The target was a ChrR-like cupin domain-containing protein with the sequence: MNINTGTFKSLEVLVNTTELNDDEWINFPEYGFRQYFLWKNVDTGGTIALLEFQKGGCIPIKHIHASNQFMFCLEGEYEYIDVGFMLKSGCFYMNPKDHPHGPTLAHQFSRLIEIYDGPHYYEKPAYHTDESIGDFVKKENQENRLKQ

The starting minibinder had the sequence: MSENVEILKEEDDRLIVRLKLKSGRVLKLALAMITIEEEGEKVYVWRVIIAEGNKPSKFATLIKSPENSEEVRKKAVEKFKEVIEELEKND

Modelled complex:
Amino acid sequence: MNINTGTFKSLEVLVNTTELNDDEWINFPEYGFRQYFLWKNVDTGGTIALLEFQKGGCIPIKHIHASNQFMFCLEGEYEYIDVGFMLKSGCFYMNPKDHPHGPTLAHQFSRLIEIYDGPHYYEKPAYHTDESIGDFVKKENQENRLKQ
Amino acid sequence: MSENVEILKEEDDRLIVRLKLKSGRVLKLALAMITIEEEGEKVYVWRVIIAEGNKPSKFATLIKSPENSEEVRKKAVEKFKEVIEELEKND
Repeated sequence: MNINTGTFKSLEVLVNTTELNDDEWINFPEYGFRQYFLWKNVDTGGTIALLEFQKGGCIPIKHIHASNQFMFCLEGEYEYIDVGFMLKSGCFYMNPKDHPHGPTLAHQFSRLIEIYDGPHYYEKPAYHTDESIGDFVKKENQENRLKQ
Repeated sequence: MSENVEILKEEDDRLIVRLKLKSGRVLKLALAMITIEEEGEKVYVWRVIIAEGNKPSKFATLIKSPENSEEVRKKAVEKFKEVIEELEKND
């Protein structure tokens, strides 16, 4: 994760999302998405980020957040599988603190603005570690367990 | 596919179904393909996501292939159907 302890809170921020610095993207290639922080508040833990999902990209687990999450879909088709919500261009979705949600699936390349009004998680999410993905990808027995 | 299975979406690179088990459990399964890069080469990965209400979701890779072909897709769908059969058997 890009640790820009950027205290943008006291200064205006202008970012042209068509001219982003490739080095600032946080990539999750096994999940098919990437994250670019536009703004962080180190005092509250709040953030604003651009998310980009390739077609077929996903957050594969049901999870909760420690703060309210606000999602605005700029383009694409981004589904919250458990509830059947489809975020398309112009859709806004507010996910309250502690509300279980996900898994998700991008049916098309999808670009969203993601806002948290405080810390994202109580603990690191499971999908954050290569360990979880490696187990499923590298261990044939994980597939058998899912079949059961 | 069994009659307990309702197809919600079917495209060349994804298949999404609702599965109603005999126990009354209702699951949504999504088979989807993504393209990733490994060592400079494209790899096509077919994965399944299993969602059931408020329970933790599960996911697994079914096939990784350097080819994006109908043969690989058919094999991925066969593996997806096997996942459904196992869920039905273990219900």

All structures and outcomes described here were predicted by a model, not measured by experiment.

The first variant carried K58E, in strand 5 of the binder, where the lysine had made no stable contact with the target. Compared with the starting design, it showed essentially no change in predicted affinity. The glutamate found no partner either, which suggested that charge mattered little here, and the starting design remained the incumbent, the best design so far.

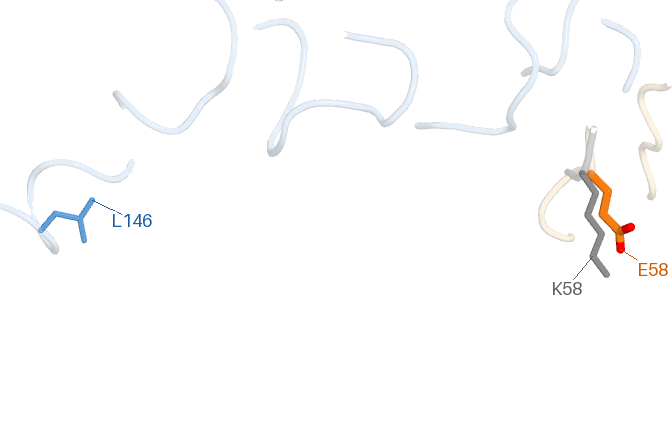
Binder mutation K58E beside target L146, with the old side chain in gray, the new one in orange and target residues in blue. Each close-up shows one of several predicted models, with close polar atoms joined by dashes; the description keeps to bonds found in a majority of the models.

F59S replaced the neighbouring phenylalanine, whose ring had rested against target Y31, P60 and F136. For this variant, predicted affinity fell relative to the incumbent. The binder could no longer be placed reliably on the target, probably because a small polar serine could not cover the nonpolar patch that the ring had occupied.

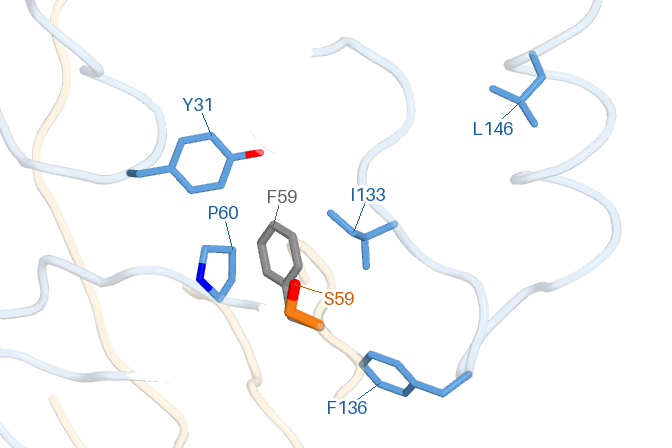
Binder mutation F59S among target Y31, P60, I133, F136 and L146.

K58I exchanged the uncontacted lysine of strand 5 for a branched hydrophobic residue. When it was tried, modelled binding rose, and the variant became the incumbent. I58 made no lasting contact with the target, although binder I34 now lay against target Q54. Isoleucine favors β-strands and may have steadied the sheet, but the contacts at position 58 did not explain the gain.

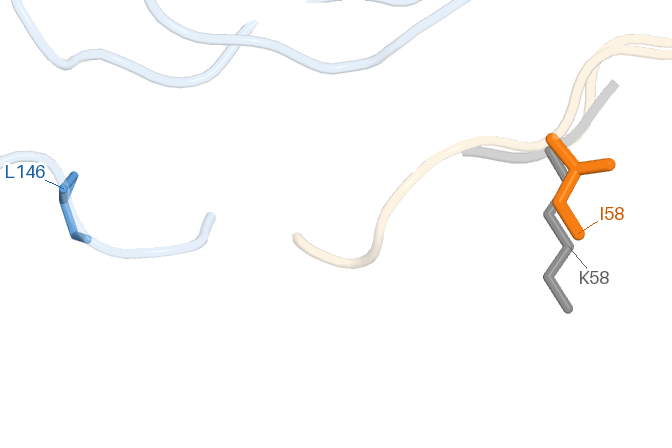
Binder mutation K58I beside target L146.

The next variant combined A30V in strand 3 with R47K in strand 4. Binder A30 had only grazed target I81 and L105, while R47 had formed a hydrogen bond to the backbone of target G56. With both mutations, the predicted hold on the target loosened greatly. V30 pressed against I81 and L105, and K47 bonded to the backbone of target E30, but binder A32 and A51 lost touch with target L105 and D82, respectively. The larger valine may have propped the surfaces apart, although neither mutation was tested alone.

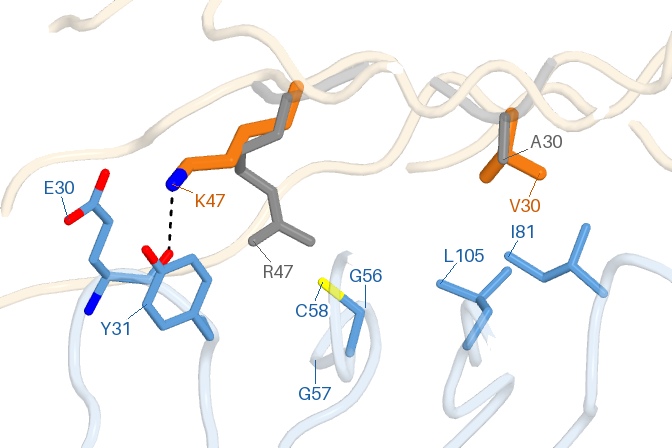
Binder mutations A30V and R47K with target E30, Y31, G56, C58, I81 and L105.

N4G altered a loop residue near the binder's N terminus that had no regular partner on the target. In comparison to the incumbent, the binder carrying it showed about the same predicted affinity. The glycine also stayed clear of the target, and the loss of a hydrogen bond between binder R14 and target H107 had no evident cost. The mutation was not kept.

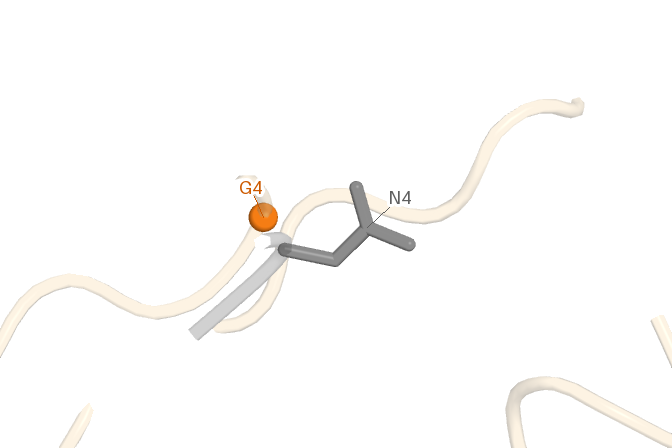
Binder mutation N4G, with no target residue near enough to be drawn.

I16R in strand 2 was paired with A32V in strand 3. Binder I16 had lightly brushed target E79, L105 and H107, and A32 had sat against L105. For this variant, computed affinity fell far below that of the incumbent. No dependable arrangement of the complex emerged. Both mutations added bulk near target L105, and one added charge as well, so crowding was a plausible cause, though it could not be assigned to either.

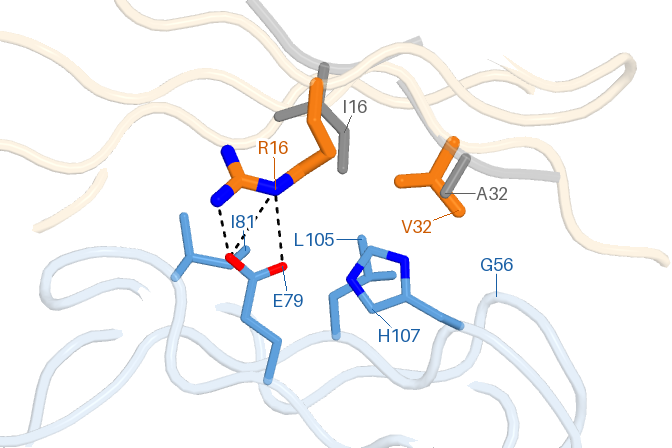
Binder mutations I16R and A32V with target G56, E79, I81, L105 and H107.

D13R reversed the charge of a binder loop residue that had leaned on target K55 and formed a salt bridge with it. Binding dropped sharply, according to the model. The variant had no well-defined position on the target, and the likeliest reason was that attraction to K55 had given way to repulsion between positive side chains.

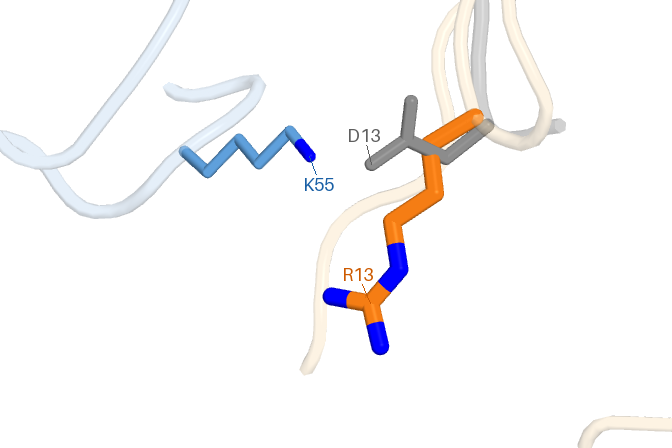
Binder mutation D13R beside target K55, with the variant laid onto the earlier design's pose.

N54K lay in the binder loop between strands 4 and 5, where the asparagine had just reached target K62. With this mutation, the modelled hold on the target was about the same, and the incumbent stood. The new lysine met K62 just as faintly, so the like charges presumably had room to avoid each other.

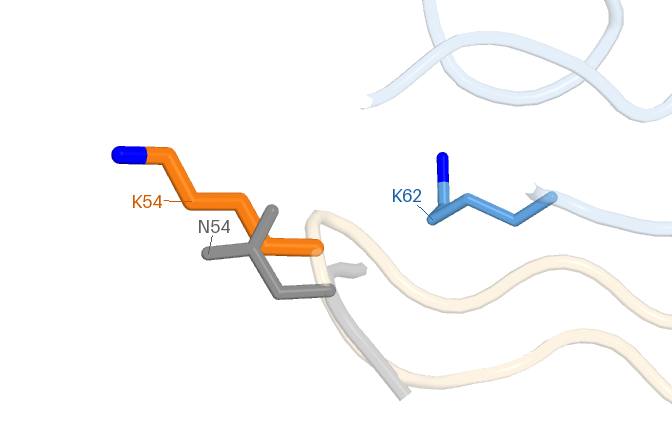
Binder mutation N54K beside target K62.

I36V shortened a side chain in strand 3 that had made glancing contact with target P29. Against the incumbent, the binder carrying it showed no clear change in predicted affinity, and it was not adopted. The valine settled more closely on P29, while binder A32 parted from target L105. These shifts may have offset each other, or both may have mattered little.

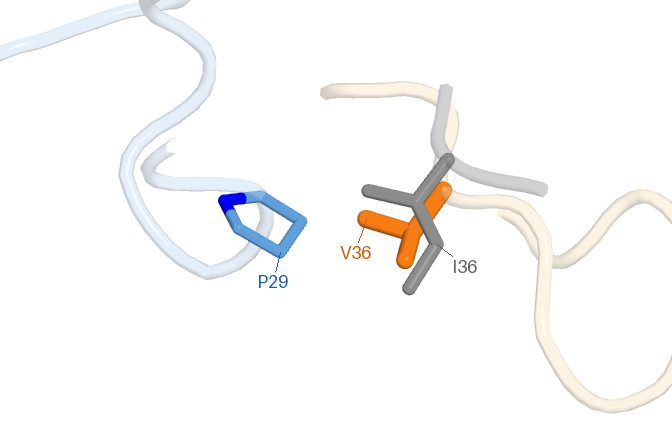
Binder mutation I36V beside target P29.

I34V made the same substitution two positions earlier in the strand, where the isoleucine had fitted against target Q54 and G56. For this variant, expected affinity fell steeply. Although only a methylene group had been removed, the model no longer settled on a binding mode. Glycine leaves the target's backbone exposed, and the full length of isoleucine may have been needed to fill the space over it.

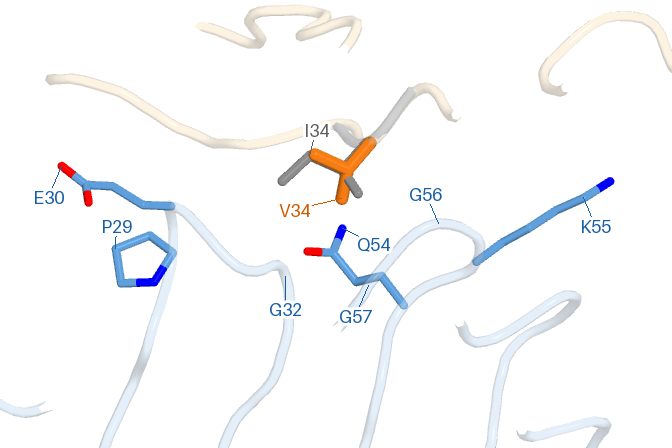
Binder mutation I34V among target P29, E30, G32, Q54, K55, G56 and G57.

Another variant joined K9Q in strand 1 with K55H in a binder loop. K9 had lain along target H107, and the binder's own K55 had skimmed target K62. When the pair was tried, modelled binding dropped. Q9 formed a hydrogen bond to H107 in place of the earlier packing, while H55 remained marginal to K62. Losing the lysine's length or charge at position 9 could account for this, but a contribution from K55H could not be excluded.

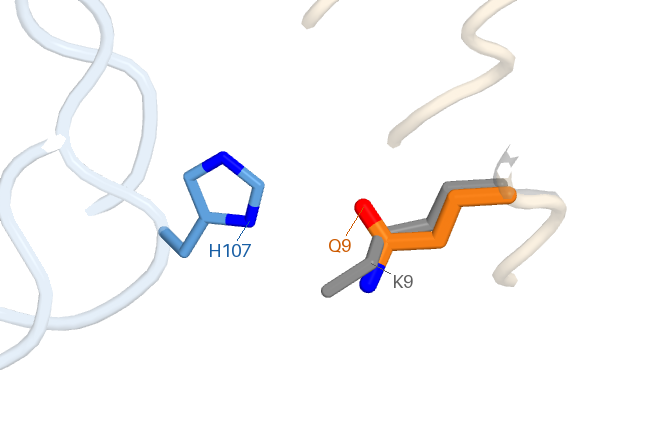
Binder mutation K9Q beside target H107.

K9R and R47N together replaced the lysine lying along target H107 and the strand 4 arginine bonded to the backbone of target G56. With these mutations, the predicted hold tightened, and both were carried forward alongside K58I. R9 preserved the contact with H107 and added a salt bridge to target E77. N47 scarcely reached target E30, and binder D13 no longer nestled against target K55. The longer reach of arginine toward E77 offered the simplest explanation, although its effect was not separated from that of R47N.

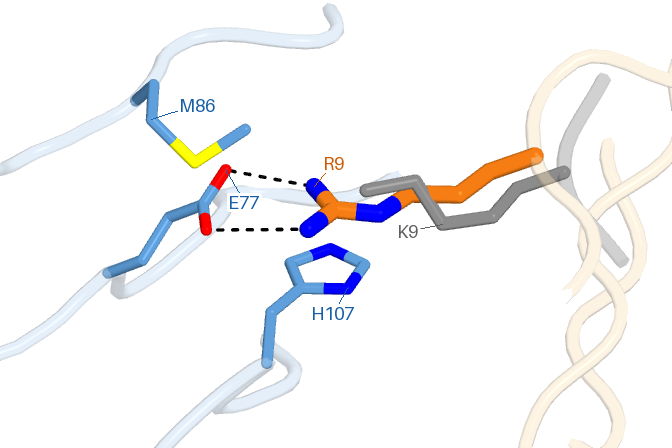
Binder mutation K9R with target E77, M86 and H107.

R14L changed an arginine in strand 2 that had rested on target H107 and hydrogen-bonded to its side chain and backbone, while sitting close to the positive charge of target K55. In comparison to the incumbent, the binder carrying R14L showed a gain in predicted affinity and took its place. The leucine fitted against both K55 and H107. Around it, binder E11 gained a salt bridge to K55, D13 regained its close contact with that lysine, and R9 formed a hydrogen bond to H107, though A32 drew away from target L105. Removing the competing positive charge probably let the binder's acidic residues engage K55, outweighing the arginine's lost hydrogen bonds.

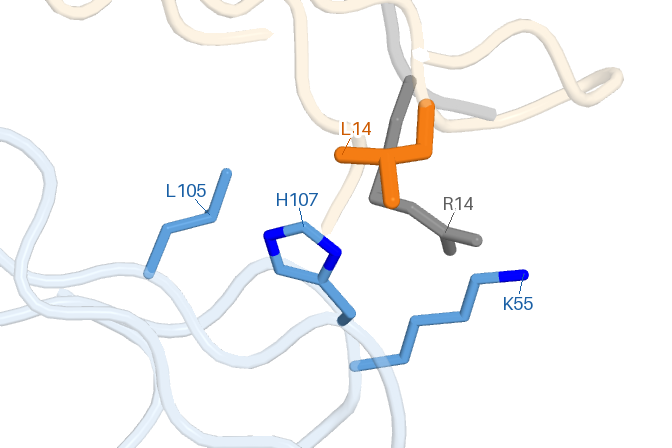
Binder mutation R14L with target K55, L105 and H107.

F59W enlarged the aromatic residue of strand 5, which in this incumbent covered target Y31, C58 and P60. For this variant, computed affinity stayed roughly level, so phenylalanine was retained. Tryptophan kept Y31 and P60 but not C58, and binder I36 lost its contact with target P29. The patch appeared to accept either aromatic side chain without rewarding the extra size.

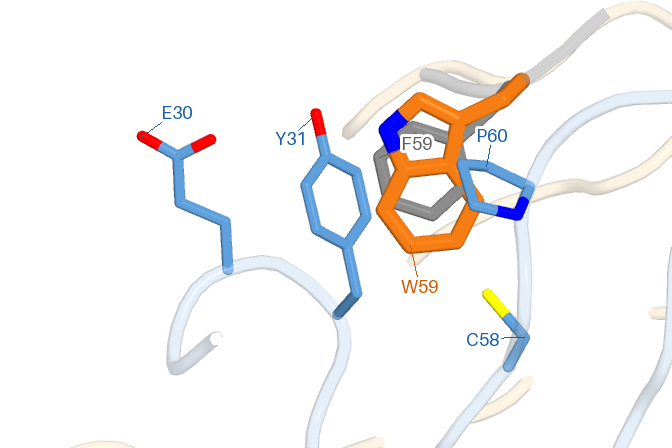
Binder mutation F59W among target E30, Y31, C58 and P60.

F59D put a short acidic side chain in place of the same ring over target Y31, C58 and P60. Binding dropped in the model. The aspartate still touched P60 and formed a salt bridge with target R145, but gave up Y31 and C58. Together with the serine and tryptophan variants, this suggested that broad nonpolar coverage was worth more here than a new charge pair.

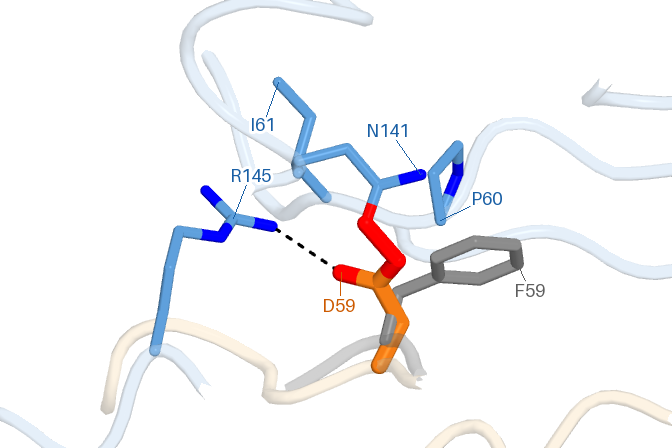
Binder mutation F59D with target P60, I61, N141 and R145, the old binder being laid onto the new pose.

A32L lengthened a strand 3 side chain that by then sat against target G56. With this mutation, the predicted hold on the target loosened markedly. The leucine reached target L105 as well as G56, but binder L14 separated from target K55, and I16 from target H107. It seemed to act as a wedge that lifted the adjacent strand, an interpretation consistent with the earlier variant containing A32V.

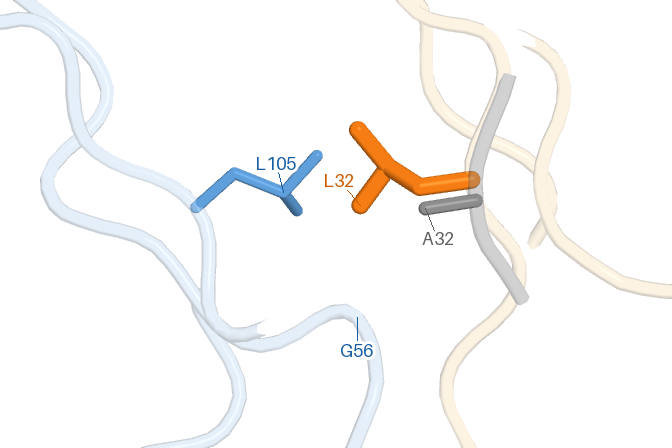
Binder mutation A32L with target G56 and L105.

S57Y replaced a binder loop serine that had hydrogen-bonded to the backbone of target P60 and K62 and tucked against target P103. Compared with the incumbent, the binder carrying it showed a large loss of predicted affinity. The tyrosine lay against target I61, K62 and P103, but the backbone hydrogen bonds disappeared, as did the contact between binder I36 and target P29. Tyrosine also has a hydroxyl, but presumably held it too far out to do the serine's work.

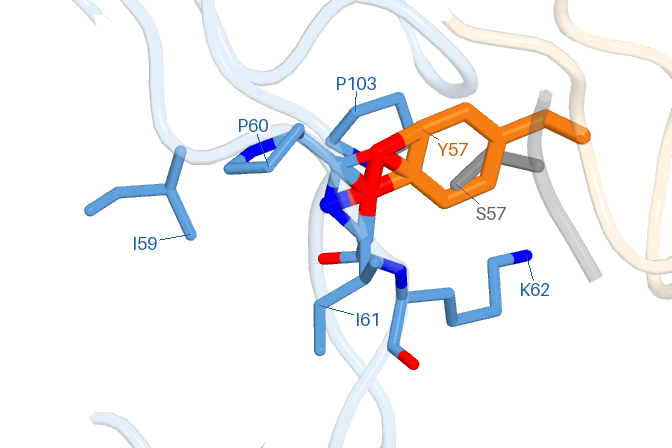
Binder mutation S57Y among target I59, P60, I61, K62 and P103.

I34Q introduced a polar amide into strand 3, where the isoleucine had been seated against target Y31, Q54 and G56. For this variant, predicted affinity fell far below the incumbent's. The glutamine stayed against G56 and hydrogen-bonded to the backbone of target E30 and G32, but lost Y31 and Q54. Those bonds probably failed to repay the lost packing and the cost of stripping water from the amide. Read with I34V, the result implied that both the size and the nonpolar character of isoleucine mattered.

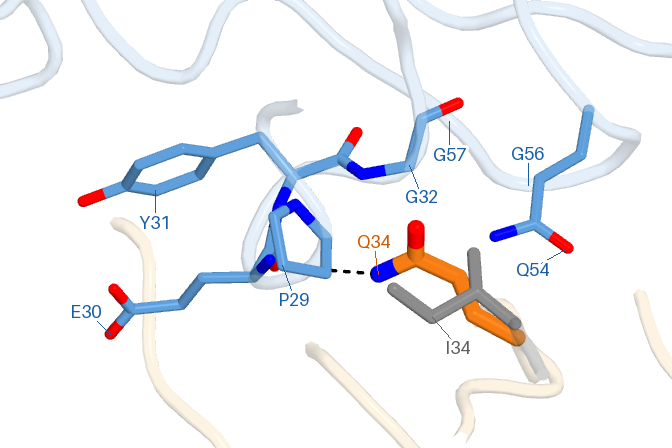
Binder mutation I34Q among target P29, E30, Y31, G32, Q54, G56 and G57.

The best design overall carried K9R, R14L, R47N and K58I, and was predicted to bind far better than the starting design, through a confidently modelled interface. Its sequence was: MSENVEILREEDDLLIVRLKLKSGRVLKLALAMITIEEEGEKVYVWNVIIAEGNKPSIFATLIKSPENSEEVRKKAVEKFKEVIEELEKND

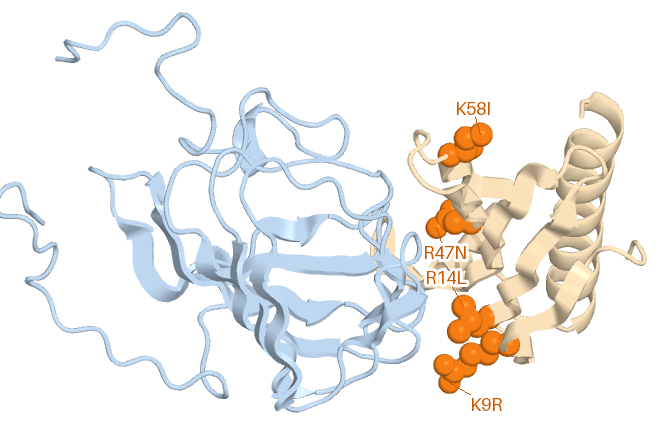
The whole final complex, with the target in pale blue, the binder in pale orange and the side chains that differ from the start as orange spheres.

Taken together, the predictions favored a binder sheet with closely fitted nonpolar side chains: isoleucine at position 34 against target Y31, Q54 and G56, a small alanine at 32 over G56, and an aromatic ring at 59 over Y31 and P60. In the loop before strand 5, they favored serine at 57, short enough to bond to the backbone of target P60 and K62. Binder I49 and A51 extended the nonpolar surface over target I81 and P103, K28 paired with target E79, and T35 and G53 made backbone hydrogen bonds to target Q54 and K62, respectively, although none of these was varied.

Around target K55 and H107, the predictions favored complementary charge, with acidic residues at binder positions 11 and 13 and a neutral leucine at 14. Arginine at 9, reaching target E77, was favored in combination with asparagine at 47. Isoleucine at 58 helped without a direct contact, whereas the single mutations at 4, 36 and 54 made little difference.

The changes to avoid, by the same predictions, were positive charge next to target K55, added bulk at binder positions 32 and 57, a shorter or polar residue at 34, and a small polar or acidic residue at 59. New hydrogen bonds or salt bridges did not improve modelled binding when they came at the expense of this close nonpolar fit.